Interviewer: The target is a bacterial transposase IS200-like domain-containing protein: MPSIRINIELTLGIYYLTFTVRNWYYIFDRHNRFKILADSLKYCQKQKGLKLYAYVFMLNHIHLIASASDMIVFVRDFKKFTSKEIQKNIIATEPNVLSLFEIETGKYEFWAKTNMPKIIESEEFLFQKINYIHANPVRKQYVKRPEEWVWSSANPDSKIIVEPVPL

The starting design is a 72-residue minibinder: QKEENDEMFRYLVTKILIEEIGFTEEQADRFVDAFLEHGPDAAFEVFKEQGGEFDAQFEIGDEIVAIWNKYQ

The two are predicted to dock like this:
């Protein structure tokens, strides 16, 4: 019989996550903003129990395949921290853009509200989704091959170390 | 002018939604109405509510937003 520890770990789901910039504005392609995302994910790997299996950063959204000790807390904390860092970066580099994200005086939203983690229910779906997100930069004509995109787990020199896929 | 630009936006985006997603003309019109009135995020909520495949929105979304920006 599987041990009780194995059963507890098997209840931790692997999720397909998408974070989209509010109104799809392109903001990540400049001012070292991809690094904000990467540094936040690395912090979450070290301090928040994030296990990252695949990622891709697009110009206005990101896809992750991940598990976490508490997925709701991860999503909330990631959005909160990156929003603060993105705001500081925009203020310093192109303050005229900041008004695009203002929802009321002095309040900004950088991420779209619809971020529901989607549980991955099979190994087949997991690999299909990994391959899907790795192909996104090719489909968008950023690069000719998935491994050429710097901000992807398909790149052998990936900025973020990912976990081997379980099972 | 704005009316002509909105008609061109509707024409091009309706074509994408019908041909690449399989929406009906009525479904495509509801998406475009939401886009014109409330912006891309509202339109893609309509897309989801109408049974649009989640990943498909990212395959067509940049093209739709680019068309919008061209015809504003």
């Amino acid at each position: 019989m599987p041990s009780i520890r194995i059963n507890i770990e098997l209840t931790l789901g692997i999720y397909y996550l998408t974070f989209t910039v509010r109104n799809w504005y392109y903001i990540f392609d400049r001012h070292n903003r991809f690094k904000i995302l990467a540094d936040s994910l690395k912090y979450c790997q070290k301090q928040k129990g994030l296990k990252l299996y695949a990622y891709v950063f697009m110009l206005n959204h990101i896809h992750l395949i991940a598990s976490a000790s508490d997925m709701i807390v991860f999503v909330r904390d990631f959005k909160k921290f990156t929003s603060k860092e993105i705001q500081k970066n925009i203020i310093a580099t192109e303050p005229n853009v900041l008004s695009l994200f203002e929802i009321e005086t002095g309040k900004y939203e950088f991420w779209a509200k619809t971020n529901m983690p989607k549980i991955i229910e099979s190994e087949e779906f997991l690999f299909q989704k990994i391959n899907y997100i790795h192909a996104n930069p090719v489909r968008k004509q950023y690069v000719k091959r998935p491994e050429e995109w710097v901000w992807s787990s398909a790149n052998p020199d990936s900025k973020i170390i990912v976990e081997p896929v379980p099972l | 002018q704005k009316e002509e630009n909105d008609e061109m936006f509707r024409y091009l985006v309706t074509k994408i939604l019908i041909e690449e997603i399989g929406f009906t003309e009525e479904q495509a019109d509801r998406f475009v109405d939401a886009f014109l009135e409330h912006g891309p995020d509202a339109a893609f909520e309509v897309f989801k509510e109408q049974g649009g495949e989640f990943d498909a929105q990212f395959e067509i979304g940049d093209e739709i937003v680019a068309i919008w920006n061209k015809y504003q």

Where do they meet?

Designer: Every structure and binding outcome here is computed rather than measured. On the binder's third helix, Pro40, Asp41 and Phe44 meet the target loop containing Arg22, Asn23 and Trp24. On its fourth, Phe54 and Phe58 lie against the target's strands, while Asp55, Glu59 and Asp62 face a region including target Lys129, Tyr132 and Lys140. This design is the template until a variant beats it.

Interviewer: Up, down or flat: how do the mutations Phe54 to Val, Ile60 to Val and Asp62 to Lys affect binding?

Designer: Down, by prediction, with no reliable pose. Asp62 forms a salt bridge with target Lys140, so lysine may bring repulsion, though the three effects can't be separated.

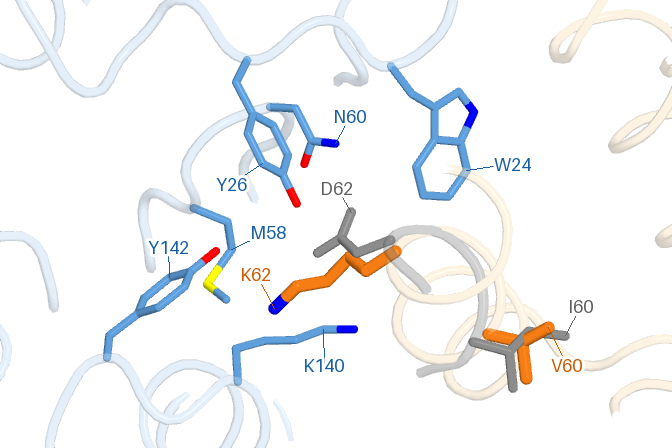
Asp62 to Lys and Ile60 to Val are overlaid on the template's pose near target Tyr26 and Lys140, with old side chains gray, new ones orange and target residues blue. These views use one predicted model apiece and draw its polar contacts as dashes; the discussion ignores those that don't recur across predictions.

Interviewer: I only have budget for improvements. Do Pro40 to Asn, Gln57 to Ile and Glu59 to Met qualify?

Designer: They don't; predicted binding drops, and the placement is uncertain. Pro40 rests against target Asn23 and Trp24, and Glu59 hydrogen-bonds to target Tyr132, a bond methionine is unlikely to replace.

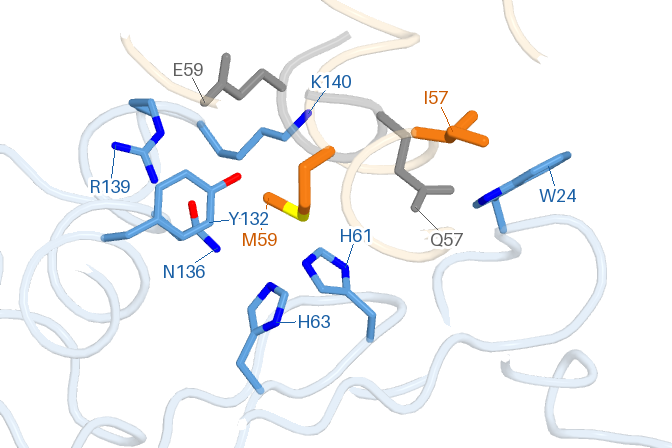
Glu59 to Met and Gln57 to Ile appear with target Trp24, Tyr132 and Arg139.

Interviewer: Quick check on Asp41 to Gln, Phe44 to Leu and Phe54 to Glu: gain, loss or wash?

Designer: A predicted loss. In the template, Asp41 hydrogen-bonds to the backbone of target Asn23, and Phe44 leans on target Trp24. Changing both may loosen that loop contact, but no dependable pose confirms it.

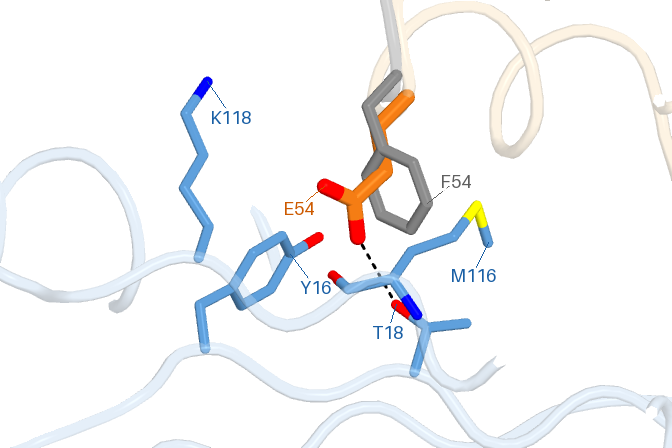
Phe54 to Glu is shown with target Tyr16, Thr18 and Lys118.

Interviewer: Is the binder improved by Asp41 to Gln, Phe58 to His and Asp62 to Trp?

Designer: It appears not; modelled binding worsens and the pose is unresolved. Phe58 nestles among target Thr18, Trp24, His61 and His63. Histidine may fill that space less well, and tryptophan lacks Asp62's charge.

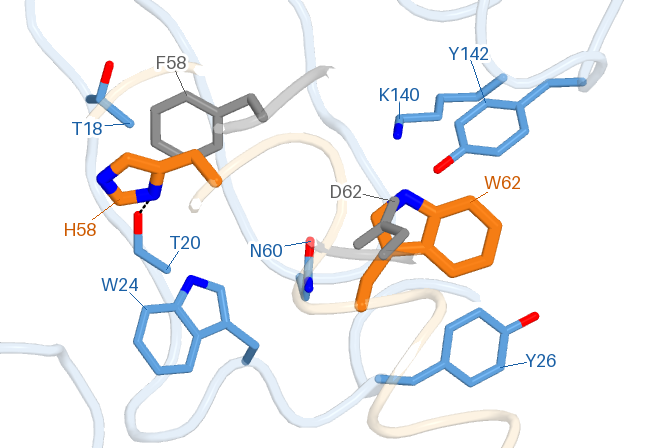
Phe58 to His and Asp62 to Trp appear with target Thr18, Trp24 and Lys140.

Interviewer: Up, down or flat for Asp41 to Lys, Phe54 to Ile and Gly61 to Lys?

Designer: Down, in the prediction, without a trustworthy pose. Gly61 only grazes target Trp24, and Asp41 lies against target Arg22. Two added lysines may suit this positively charged site poorly.

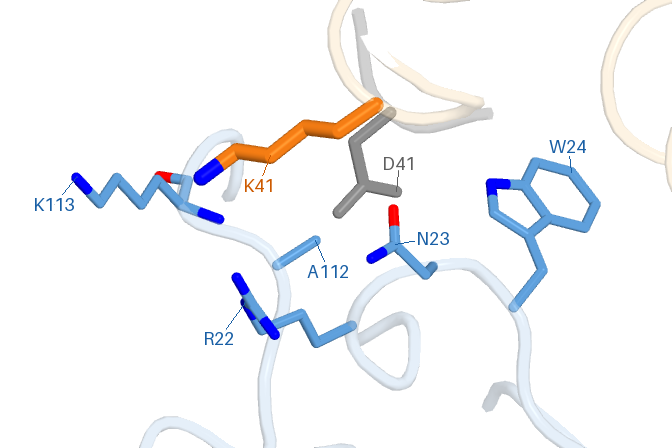
Asp41 to Lys is overlaid on the template's pose near target Arg22 and Asn23.

Interviewer: Do Phe54 to Glu, Asp55 to Gln and Phe58 to Glu make the budget?

Designer: No; expected binding falls, and the new contacts are unclear. Glutamine cannot keep Asp55's salt bridge to target Lys129, and losing the ring at 58 probably costs packing.

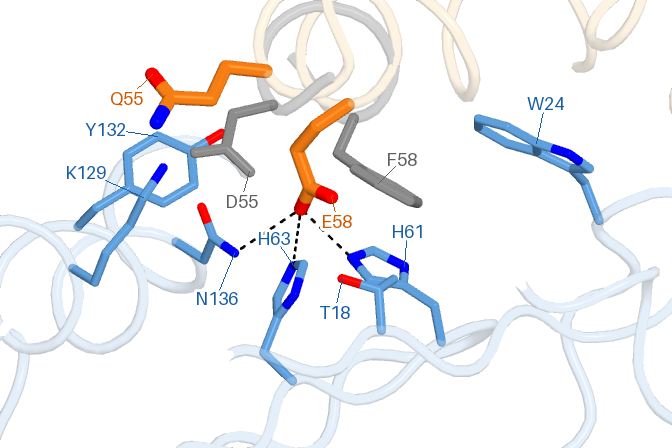
Phe58 to Glu and Asp55 to Gln appear with target His61, His63 and Lys129.

Interviewer: Lys48 to Asn, Phe54 to Glu and Phe58 to Tyr: gain, loss or wash?

Designer: A large predicted gain, and this becomes the template. Tyr58 keeps phenylalanine's contacts and also reaches target Thr20, adding a hydrogen bond. Glu54 gives up packing against target Tyr16 and Thr18 but hydrogen-bonds to that threonine and forms a salt bridge with target Lys118. Asn48 just brushes target Asn115, whereas Lys48 had no lasting contact. The new polar pairings plausibly explain the gain, though no single mutation can take the credit.

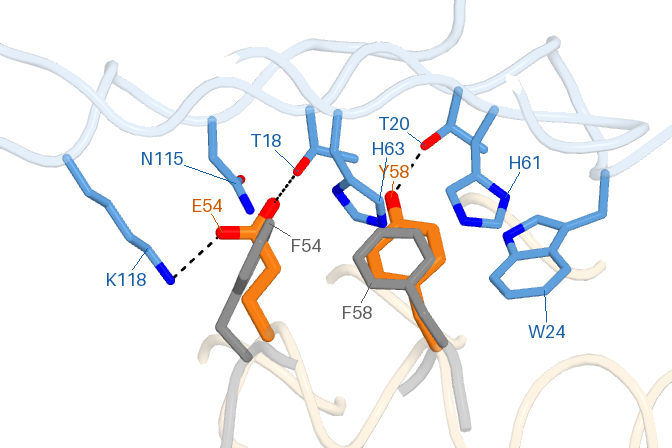
Phe58 to Tyr and Phe54 to Glu appear with target Thr18, Thr20 and Lys118.

Interviewer: Is that template improved by Asp41 to Lys alone?

Designer: Apparently not; predicted binding worsens sharply, and no clear pose remains. A short acid beside target Arg22 becomes a long positive side chain, which may be repelled and lose the backbone bond to target Asn23.

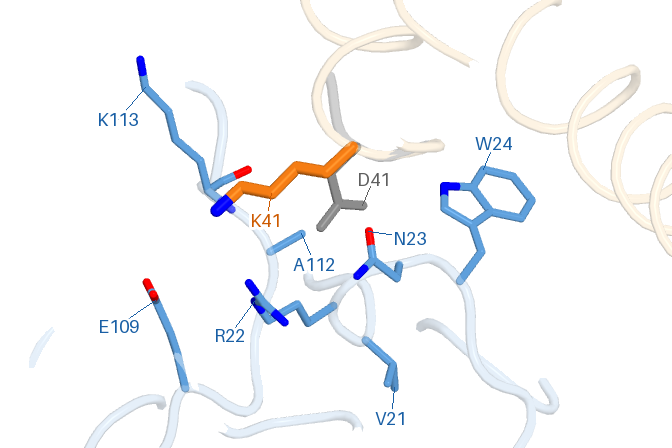
Asp41 to Lys is overlaid on the template's pose near target Arg22, Asn23 and Lys113.

Interviewer: Which way does binding go with Pro40 to Phe, Tyr58 to Leu and Asp62 to Gly?

Designer: Far down, as modelled, with the placement in doubt. Leucine lacks Tyr58's ring and hydroxyl. Glycine removes the side chain that engages target Tyr26 and Lys140, and may also destabilize the helix.

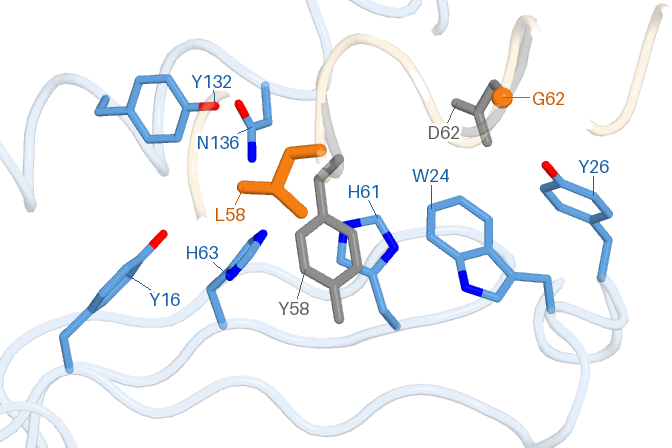
Tyr58 to Leu and Asp62 to Gly are overlaid on the template's pose near target Trp24, Tyr26 and His61.

Interviewer: Does Asp41 to Glu qualify as an improvement?

Designer: It doesn't; computed binding falls steeply. Glu41 keeps the backbone bond to target Asn23 but packs against target Ala112 instead of Arg22 and Asn23. The charge is unchanged, which suggests that one extra methylene spoils the fit.

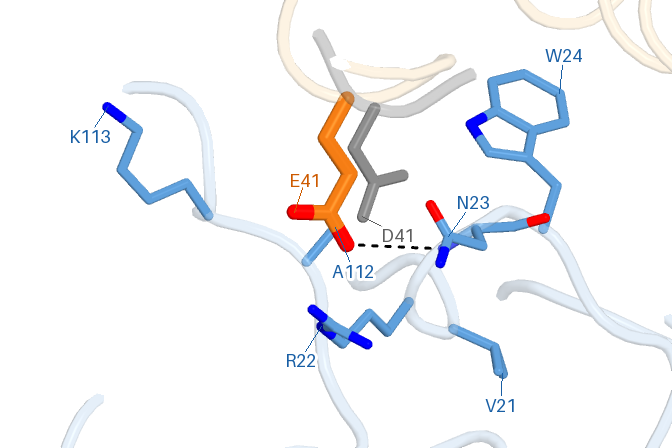
Asp41 to Glu is shown with target Arg22, Asn23 and Ala112.

Interviewer: Quick check on Phe44 to Ile: gain, loss or wash?

Designer: A large predicted loss. Ile44 still touches target Trp24, but Tyr58 no longer does. Glu54 loses its bond to target Thr18, and Asp62 its packing against target Tyr26. Asp41 gains a salt bridge and a backbone hydrogen bond with the target loop, apparently too little to compensate. The flat ring may help seat the wider interface.

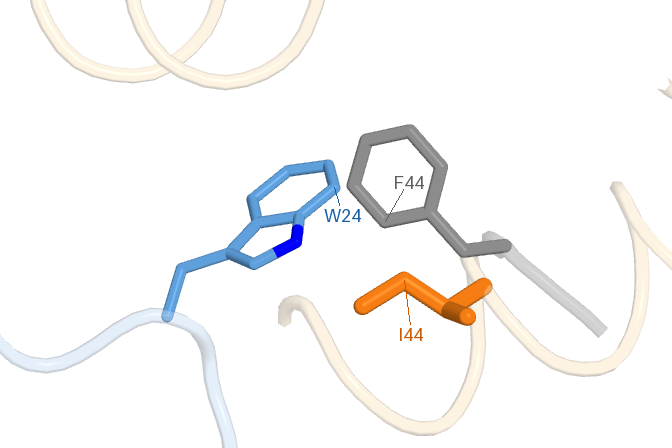
Phe44 to Ile is shown with target Trp24.

Interviewer: Is the binder improved by Asp55 to Met, Gly61 to Trp and Asp62 to Leu?

Designer: It seems not; expected binding is much weaker, with no settled pose. The acids paired with target Lys129 and Lys140 both become hydrophobic, and the added tryptophan may crowd target Trp24.

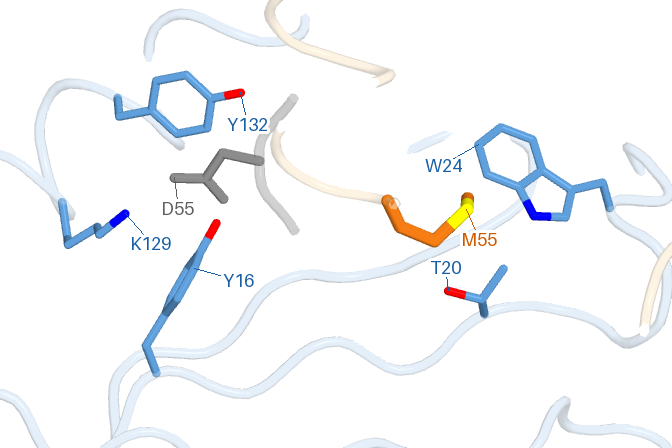
Asp55 to Met is overlaid on the template's pose near target Tyr16, Lys129 and Tyr132.

Interviewer: Up, down or flat for Asn48 to Tyr?

Designer: Up, by prediction, so Tyr48 joins the template. The contacts don't explain it: asparagine's light touch on target Asn115 gives way to no consistent contact, and Glu54 loses its hydrogen bond to target Thr18.

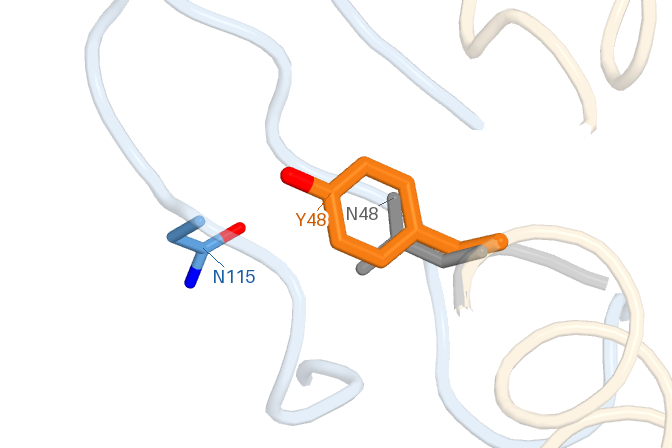
Asn48 to Tyr is shown with target Asn115.

Interviewer: Is Tyr58 to Ser worth the budget?

Designer: No; predicted binding drops heavily, leaving no reliable pose. Serine has a hydroxyl, but is probably too short to reach target Thr20 or fill the space beside target Trp24, His61 and His63.

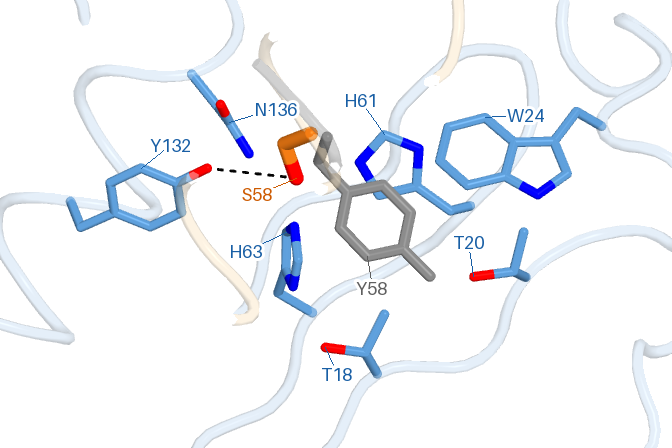
Tyr58 to Ser is shown with target Thr20, Trp24, His61 and His63.

Interviewer: Gain, loss or wash for Asp41 to Tyr?

Designer: A large computed loss, and the pose is uncertain. A bulky neutral ring presumably cannot copy aspartate's close fit against target Arg22 and Asn23.

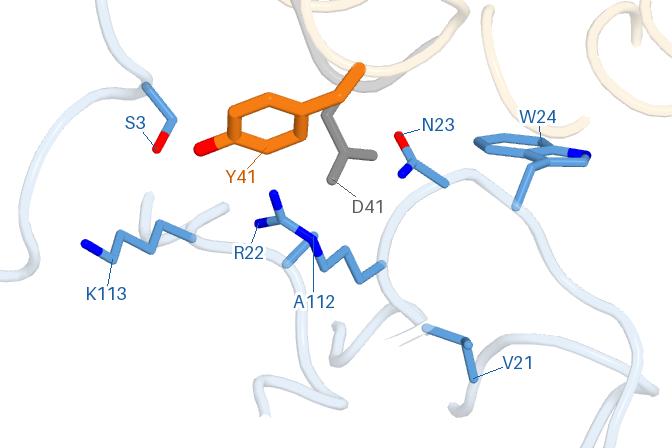
Asp41 to Tyr is shown with target Arg22, Asn23 and Trp24.

Interviewer: Do Phe44 to Ile, Gln57 to Met and Glu59 to Leu improve the binder?

Designer: It appears not; modelled binding is far worse, without a convincing pose. Phe44 and Gln57 both contact target Trp24, and Ile44 is already unfavorable alone. Leucine also cannot supply Glu59's hydrogen bond to target Tyr132 or its salt bridge to target Arg139.

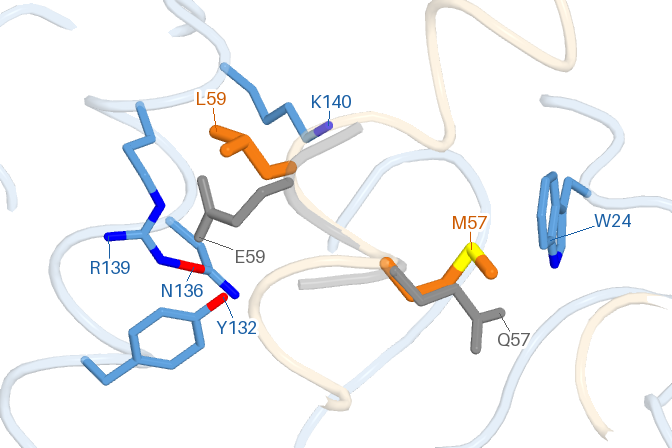
Glu59 to Leu and Gln57 to Met appear with target Trp24, Tyr132 and Arg139.

Interviewer: Up, down or flat for Asp41 to His, Asp55 to Thr and Gln57 to Trp?

Designer: Far down, as predicted, with the new contacts unresolved. Replacing the aspartates that engage target Asn23 and Lys129 probably hurts, and tryptophan at 57 may crowd target Trp24.

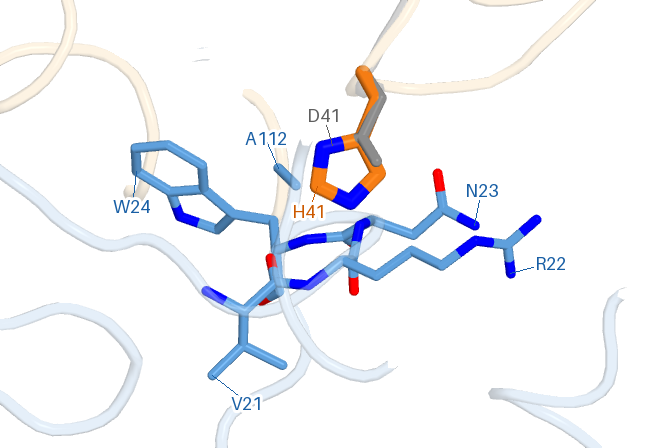
Asp41 to His is overlaid on the template's pose near target Arg22 and Asn23.

Interviewer: Which design ranks best overall?

Designer: The one carrying Lys48 to Tyr, Phe54 to Glu and Phe58 to Tyr, confidently modelled and predicted to bind far better than the start: QKEENDEMFRYLVTKILIEEIGFTEEQADRFVDAFLEHGPDAAFEVFYEQGGEEDAQYEIGDEIVAIWNKYQ

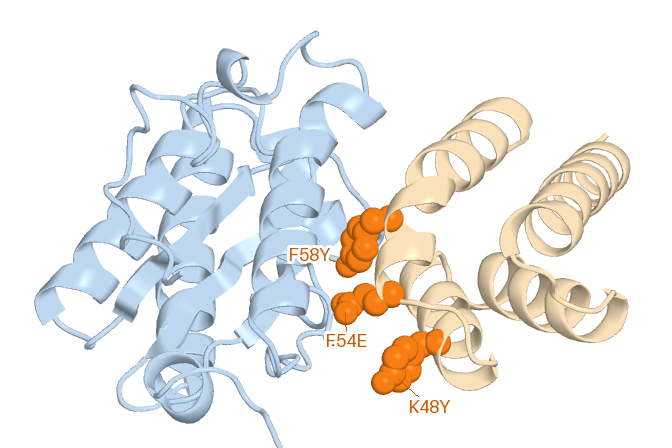
The final complex shows the target in pale blue and the binder in pale orange, with side chains that differ from the start as orange spheres.

Interviewer: What does this target want from a binder?

Designer: The predictions favor aromatic packing bordered by acids. Single mutations give the firmest support: a short aspartate at 41 against the target loop, phenylalanine at 44 against target Trp24, and tyrosine at 58 reaching target Thr20. Tyrosine also beats asparagine at 48, for unclear reasons.

Glu54, Asp55, Glu59 and Asp62 pair with target Lys118, Lys129, Arg139 and Lys140 respectively, though their support comes only from combined mutations. The predictions argue against removing those charges, lengthening or enlarging residue 41, or giving up the rings at 44 and 58.